# Designing a minibinder against a DUF3575 domain-containing protein

The target is a DUF3575 domain-containing protein from the Terrabacteria group.

Target sequence: MRRWFALLFLLAAAQAQTHVFHTPLPMDRVQGVFAMQGAGTVDFGLDPAARAGGFLDLWTYRGRFAMSAVSLSSPVPAAGLCYTAALDYLGWALVRETTFRIRYGAGGGAQLCRLRDVHGAELRRLWPLVEGVASLQYRIFPNVVGDVSLSAGWPEGLGAAVAFGFAF

Starting binder sequence: SAEIRFRPDNGVEYVKVGDKTVSLLSRDSKLTPEQAEILRKYGSDNLLKVEDGDGNITYIPTTRSIARQILRSYEWEAALQ

This is the structural model for those sequences.
Amino acid sequence: MRRWFALLFLLAAAQAQTHVFHTPLPMDRVQGVFAMQGAGTVDFGLDPAARAGGFLDLWTYRGRFAMSAVSLSSPVPAAGLCYTAALDYLGWALVRETTFRIRYGAGGGAQLCRLRDVHGAELRRLWPLVEGVASLQYRIFPNVVGDVSLSAGWPEGLGAAVAFGFAF
Amino acid sequence: SAEIRFRPDNGVEYVKVGDKTVSLLSRDSKLTPEQAEILRKYGSDNLLKVEDGDGNITYIPTTRSIARQILRSYEWEAALQ
């Protein structure tokens, strides 16, 4: 019994040592991140909303996409879905370390909502958005990053987001 | 023509953009029996009322946050005209 536990521990230690020899690039040298993101926002009327989406970071730029589910308790799909796409410049780095980086900036994009009226006809509504974003990215594993973001803008208001993604 | 949002005494928000009027109704608003039934049927928190220049009226049941964002989008359109 003890010999099997010792063998499993040695195998685990060998795997840990192998991963240690693969030193990742510092976070300030990561050029790309593809992430999945969950966010909550509170607009200026104090109305909370939830969003799911992601982003692609390339150098200092973030292409953000999100989807807002219209939460209904009805089984009939009388509501619709809102989509967001934004491009943010996060080129103002405050802190750059081997295991994390903090970036902030601003950007904008558009939102598209596809809603249904009570007759089943679709209403499409497209409008611009603007936002300021601050992002803390931290390394979890050599190619896996976490991201915590704060945002402020129109029409979404104040927001916070968490994401997990892959560095490349 | 553009018109900035107007808030009547009962807290019903609306925006006029050209001939179109978009109103935000909730369970706390003074609702007609028809409007109250729509909210009950769809189980929604809010109701967008859209009235075009021809007098055609439709309703869009949705959440409060989405409804308010839609209303803000019409305010932006009105400010640009």

However plausible they seem, the structures and binding effects here are computed, not measured.

## The second helix

Binder S65, early in the second helix, touches target D47 and A49 and hydrogen-bonds to the P48 backbone. What does S65V do?

Prediction: binding is about the same, and the start remains the running best. Valine loses the hydrogen bond and rests against target A49 and S71, perhaps an even trade.

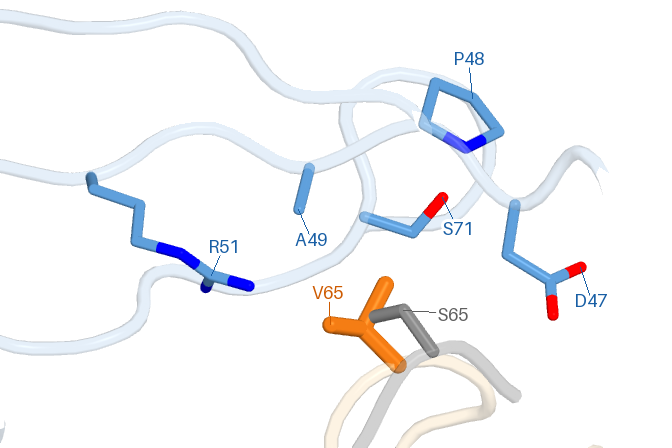
S65V near target D47, P48, A49 and S71, with the old side chain gray, the new one orange and target residues blue. Each close-up shows one of several predicted models, with close polar atoms joined by dashes; some don't hold up in repeat predictions, and the text doesn't count them.

One turn along, binder Q69 hydrogen-bonds to target R51. How does Q69L fare?

Prediction: the mutation boosts binding and enters the running best. Leucine lies against target W127, W154 and P155, whose nonpolar rings probably offer more than the hydrogen bond did.

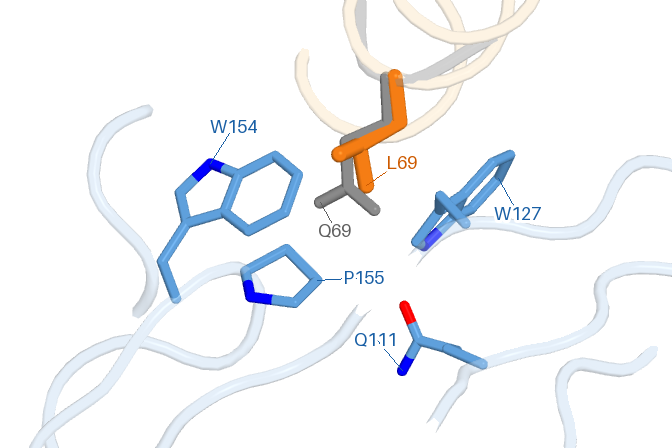
Q69L near target W127, W154 and P155, with the old binder laid onto the new pose.

Binder E77, near the helix's end, forms a salt bridge with target R125. What follows from E77D?

Prediction: binding weakens, so E77 stays. Aspartate still makes the bridge, but its shorter side chain may meet the arginine at a less favorable angle.

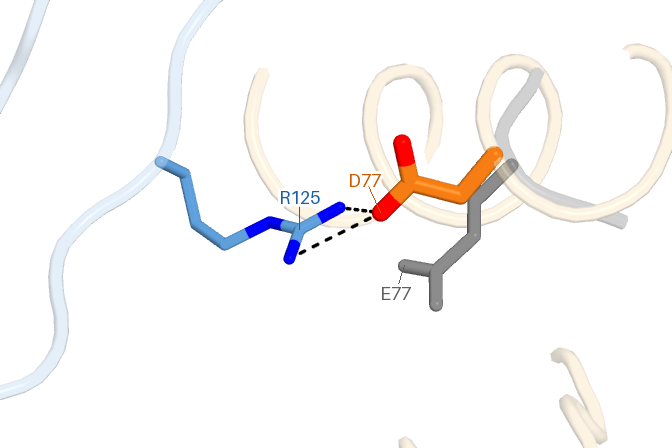
E77D beside target R125.

Mid-helix, binder I70 sits against target L115, L123, R125 and W127. What happens with I70F?

Prediction: this candidate diminishes binding and is dropped. Phenylalanine keeps those neighbors and adds target C113, but the bulky ring may crowd the site. More contact need not mean a better fit.

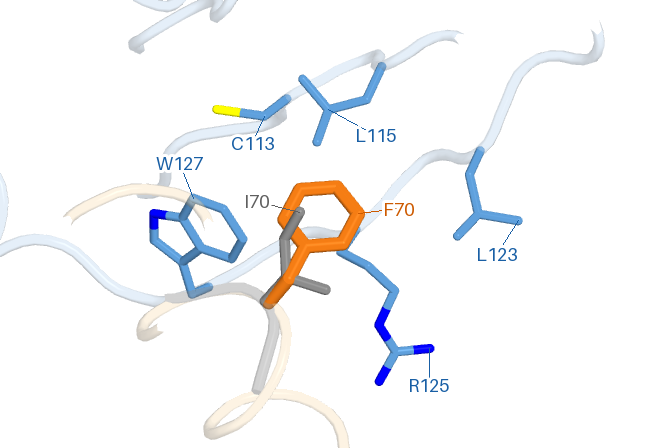
I70F among target C113, L115, L123, R125 and W127.

Back at binder E77 and its salt bridge to target R125, what about E77I?

Prediction: binding weakens sharply, and the mutation is discarded. Isoleucine finds no stable partner, and the backbone of binder S73 loses its hydrogen bond to target R125. Removing the complementary charge is the likely cost.

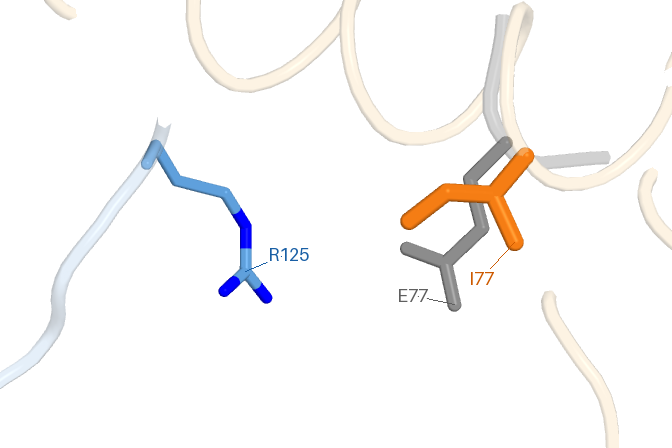
E77I beside target R125.

Binder Y74, on the same helix, leans on target R125. How does Y74H compare?

Prediction: histidine diminishes binding, so tyrosine remains. The new ring still touches target R125, but may give the arginine's flat, charged group a poorer surface to rest on.

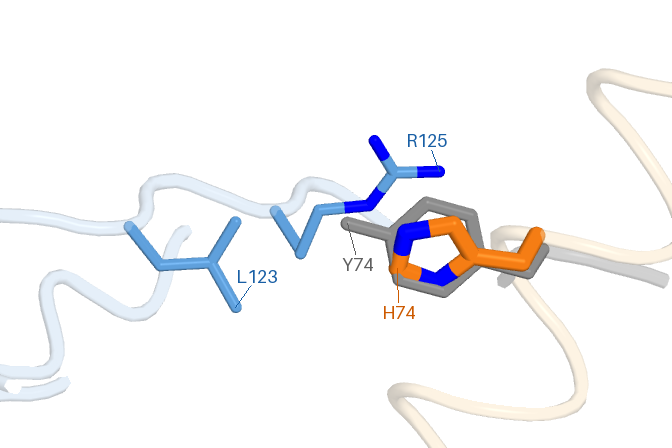
Y74H near target L123 and R125.

## The first strand and the tryptophan patch

Binder R7, on the first strand, has no lasting contact with the target. What does R7D do?

Prediction: it strengthens binding and joins Q69L in the running best. Aspartate has no lasting contact either, so the contacts do not explain the gain. A shift in overall charge is one possibility.

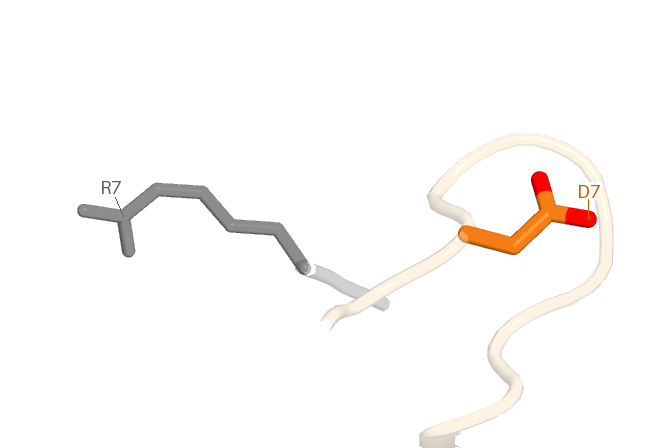
R7D, with the old binder laid onto the new pose and no target residue close enough to draw.

In the second helix, binder L69 meets target W127, W154 and P155. What comes of L69V?

Prediction: binding diminishes, and leucine is kept. Valine touches target W127 and P155 but loses W154, suggesting that it is too short to span the patch.

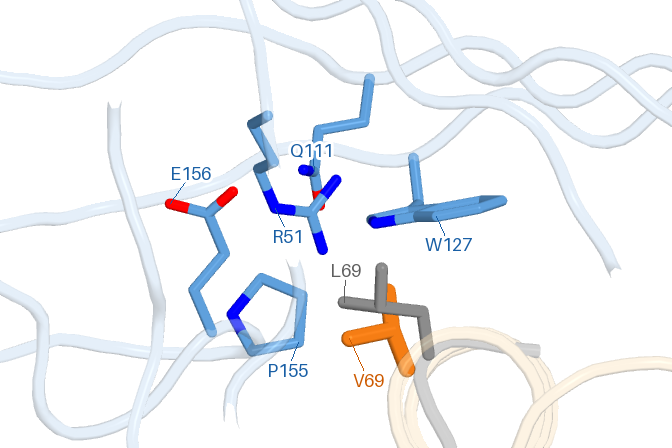
L69V near target W127 and P155, with the old binder laid onto the new pose.

## The fifth strand and its loop

Binder I60, on the fifth strand, nestles against target L115, D117 and L123. How does I60P turn out?

Prediction: proline greatly weakens binding and is set aside. It retains target L115 and L123 but loses D117, while binder K41 and G43 lose hydrogen bonds to the target. Proline's constrained backbone may distort the strand and shift its surroundings.

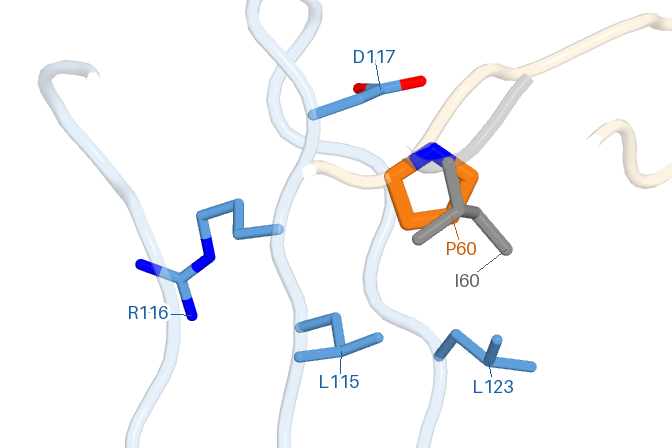
I60P near target L115, R116, D117 and L123.

In the following loop, binder T62 only grazes target V70, L72 and L115. What is the effect of T62L?

Prediction: binding diminishes, leaving T62 in place. Leucine settles against target L115, but binder K41, G43 and S44 lose contacts along target L72 to S74. Accommodating it may displace that edge of the interface.

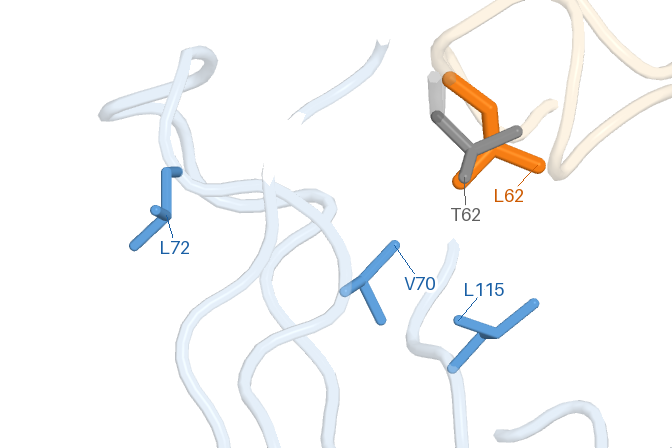
T62L near target V70, L72 and L115.

## The helix face toward target R125 and W127

Binder S73 hydrogen-bonds to target R125 through both backbone and side chain. What should we expect from S73E?

Prediction: binding weakens greatly, so serine stays. Glutamate replaces those bonds with a salt bridge to target R125, while binder L69 loses target P155 and binder I70 loses target L115. The longer side chain may push the helix out of position.

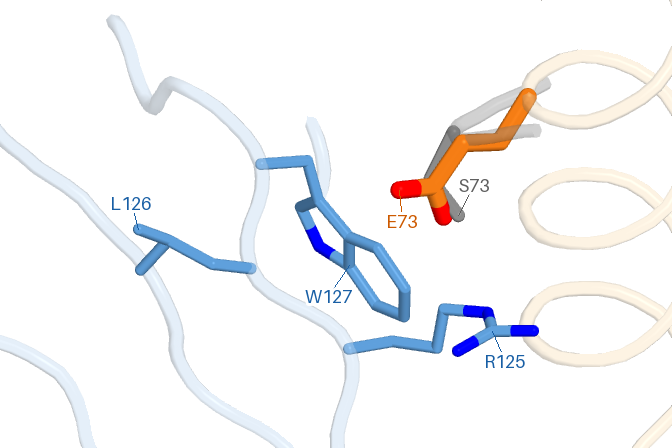
S73E near target R125, L126 and W127.

Binder I70 still contacts target L115, L123, R125 and W127. Where does I70T lead?

Prediction: threonine boosts binding and is carried forward with Q69L and R7D. It only brushes those residues, while binder I66 gains contact with target W127. Taken with I70F, this suggests that less bulk here lets the helix seat better.

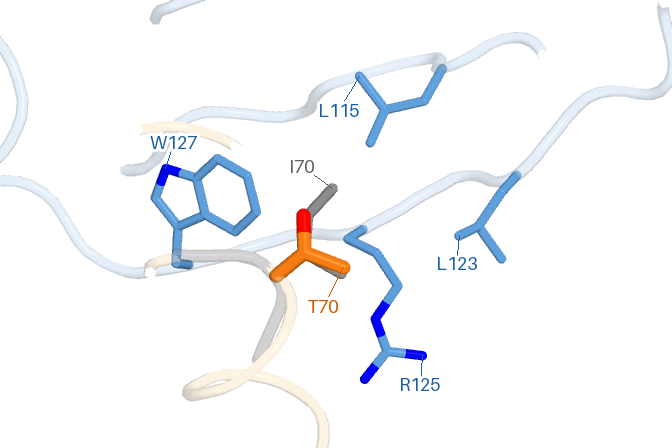
I70T among target L115, L123, R125 and W127.

With binder L69 lying on target W127, W154 and P155, how does L69I fare?

Prediction: the mutation sharply diminishes binding and is dropped. Isoleucine keeps both tryptophans but loses target P155, and binder Y42, G43 and S44 also lose contacts. Like valine, it branches next to the backbone, a shape that may fit this helical position poorly.

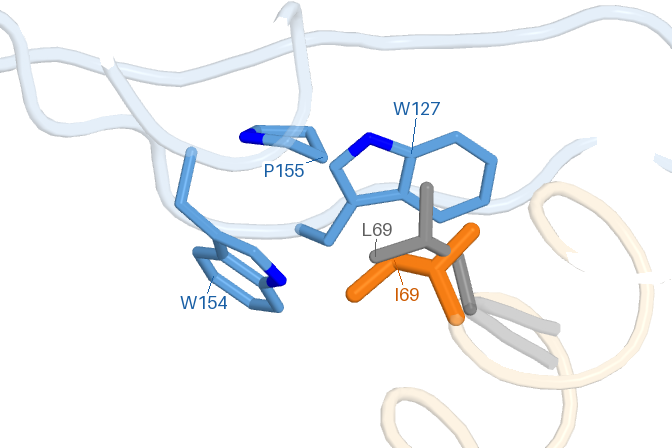
L69I against target W127, W154 and P155.

Nearby on the helix, binder I66 touches target L115 and W127. What does I66L bring?

Prediction: binding is essentially unchanged, and the running best keeps I66. Leucine retains target W127 and exchanges L115 for V70 and C82, apparently a comparable hydrophobic fit.

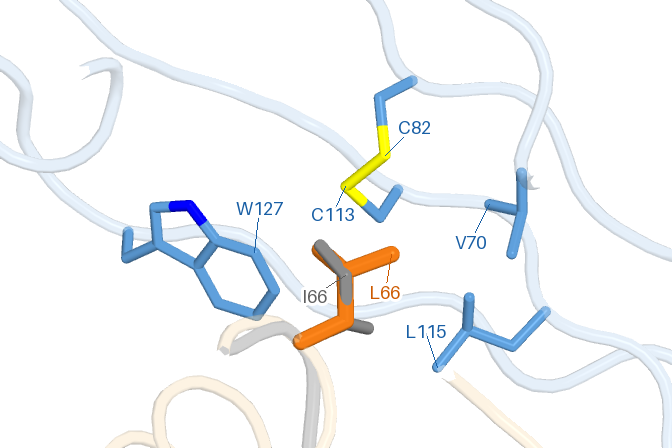
I66L among target V70, C82, L115 and W127.

## The strand pairing, loop and helix end

Binder Y59, on the fifth strand, rests on target V118, and their backbones share a hydrogen bond. What happens with Y59N?

Prediction: asparagine weakens binding and is not adopted. It scarcely reaches target D117 and V118, and binder T58 loses its hydrogen bond to target D117. The aromatic ring may help hold the strands together.

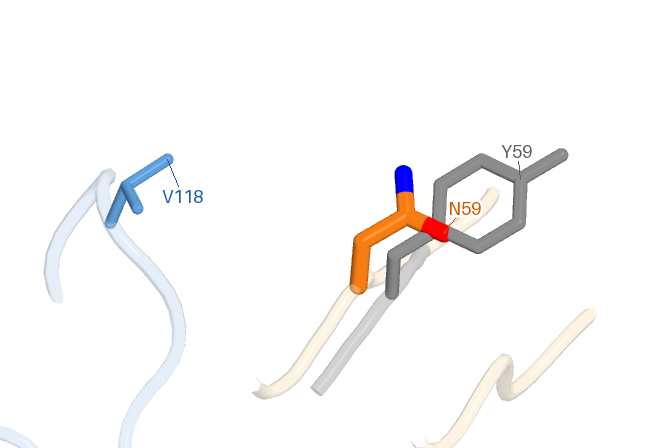
Y59N beside target V118.

Binder T63, in the loop just before the second helix, lightly touches target D47, V70, S71 and L72. What about T63A?

Prediction: binding diminishes greatly, and T63 stays. This candidate cannot be placed reliably on the target, so its contacts offer no explanation. Threonine often caps the start of a helix, and alanine may remove that support.

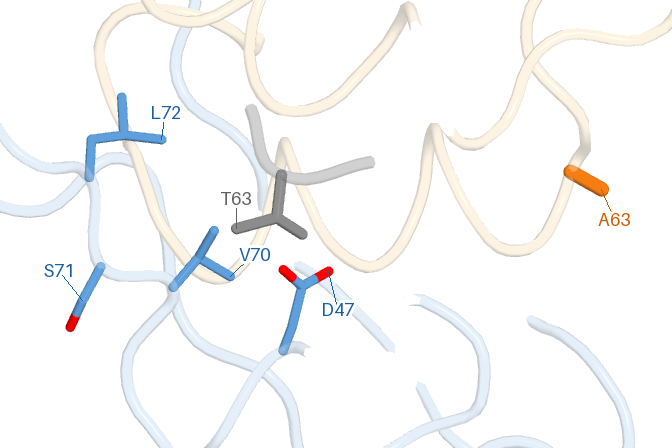
T63A laid onto the earlier design's pose, near target D47, V70, S71 and L72.

Binder E77 still pairs with target R125 near the helix's end. How does E77L do?

Prediction: binding weakens, so glutamate is retained. Leucine only skims target R125, and binder S73 loses its backbone hydrogen bond to that arginine. Alongside E77D and E77I, this suggests that both charge and reach matter.

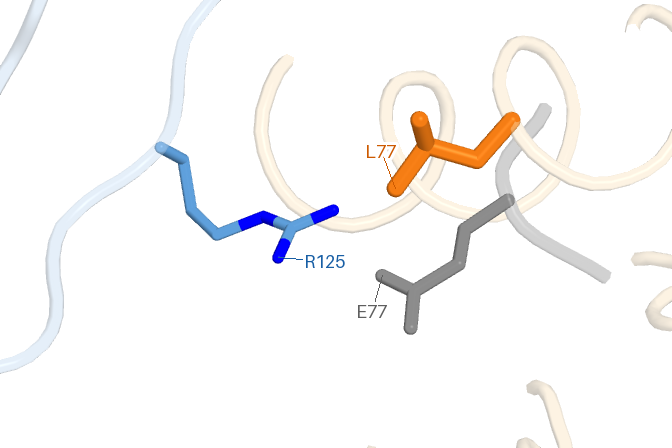
E77L beside target R125.

On the fifth strand, binder I60 lies against target L115, D117 and L123. What results from I60R?

Prediction: arginine severely weakens binding and is discarded. No dependable bound arrangement emerges. Despite the nearby target D117, a long, charged side chain probably suits this leucine-lined site poorly.

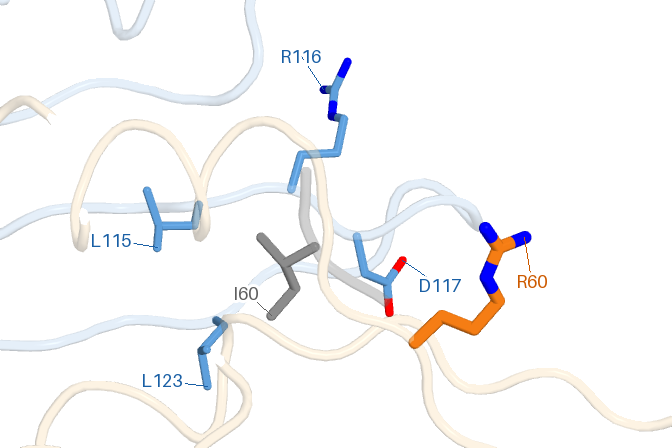
I60R laid onto the earlier design's pose, near target L115, R116, D117 and L123.

## The whole interface

The best design overall carries R7D, Q69L and I70T. Together they are predicted to strengthen binding greatly over the start, and the interface is modelled with confidence.

Final binder sequence: SAEIRFDPDNGVEYVKVGDKTVSLLSRDSKLTPEQAEILRKYGSDNLLKVEDGDGNITYIPTTRSIARLTLRSYEWEAALQ

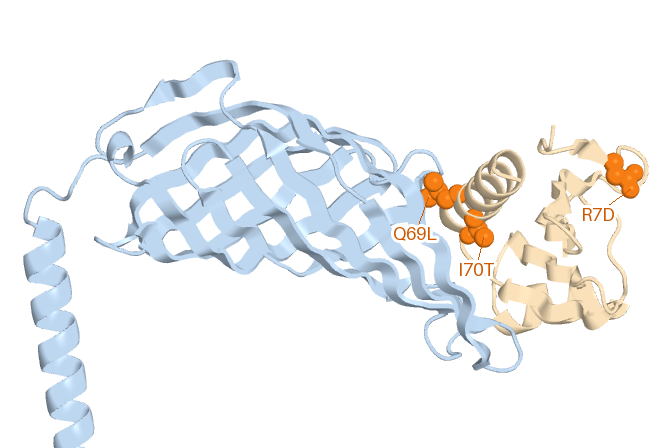
The final complex, with the target pale blue, the binder pale orange and side chains that differ from the start as orange spheres.

What does this target want from a binder? Along the second helix, the predictions favor nonpolar cover for target W127 and W154, supplied by binder L69 and W76. Position 69 prefers leucine to glutamine, valine or isoleucine, whereas position 66 accepts isoleucine or leucine. At position 70, small threonine is favored over bulkier residues. Around target R125, the preferred binder residues are a compact hydrogen-bonding serine at 73, tyrosine at 74 and glutamate at 77.

On the fifth strand, the predictions favor aromatic Y59 paired with target V118, and hydrophobic I60 against target L115 and L123. They also favor binder T62, T63 and D7, although these make little or no contact.

The mutations to avoid most are those predicted to cost the most binding: proline or arginine at binder position 60, alanine at 63, isoleucine at 69 or 77, and glutamate at 73.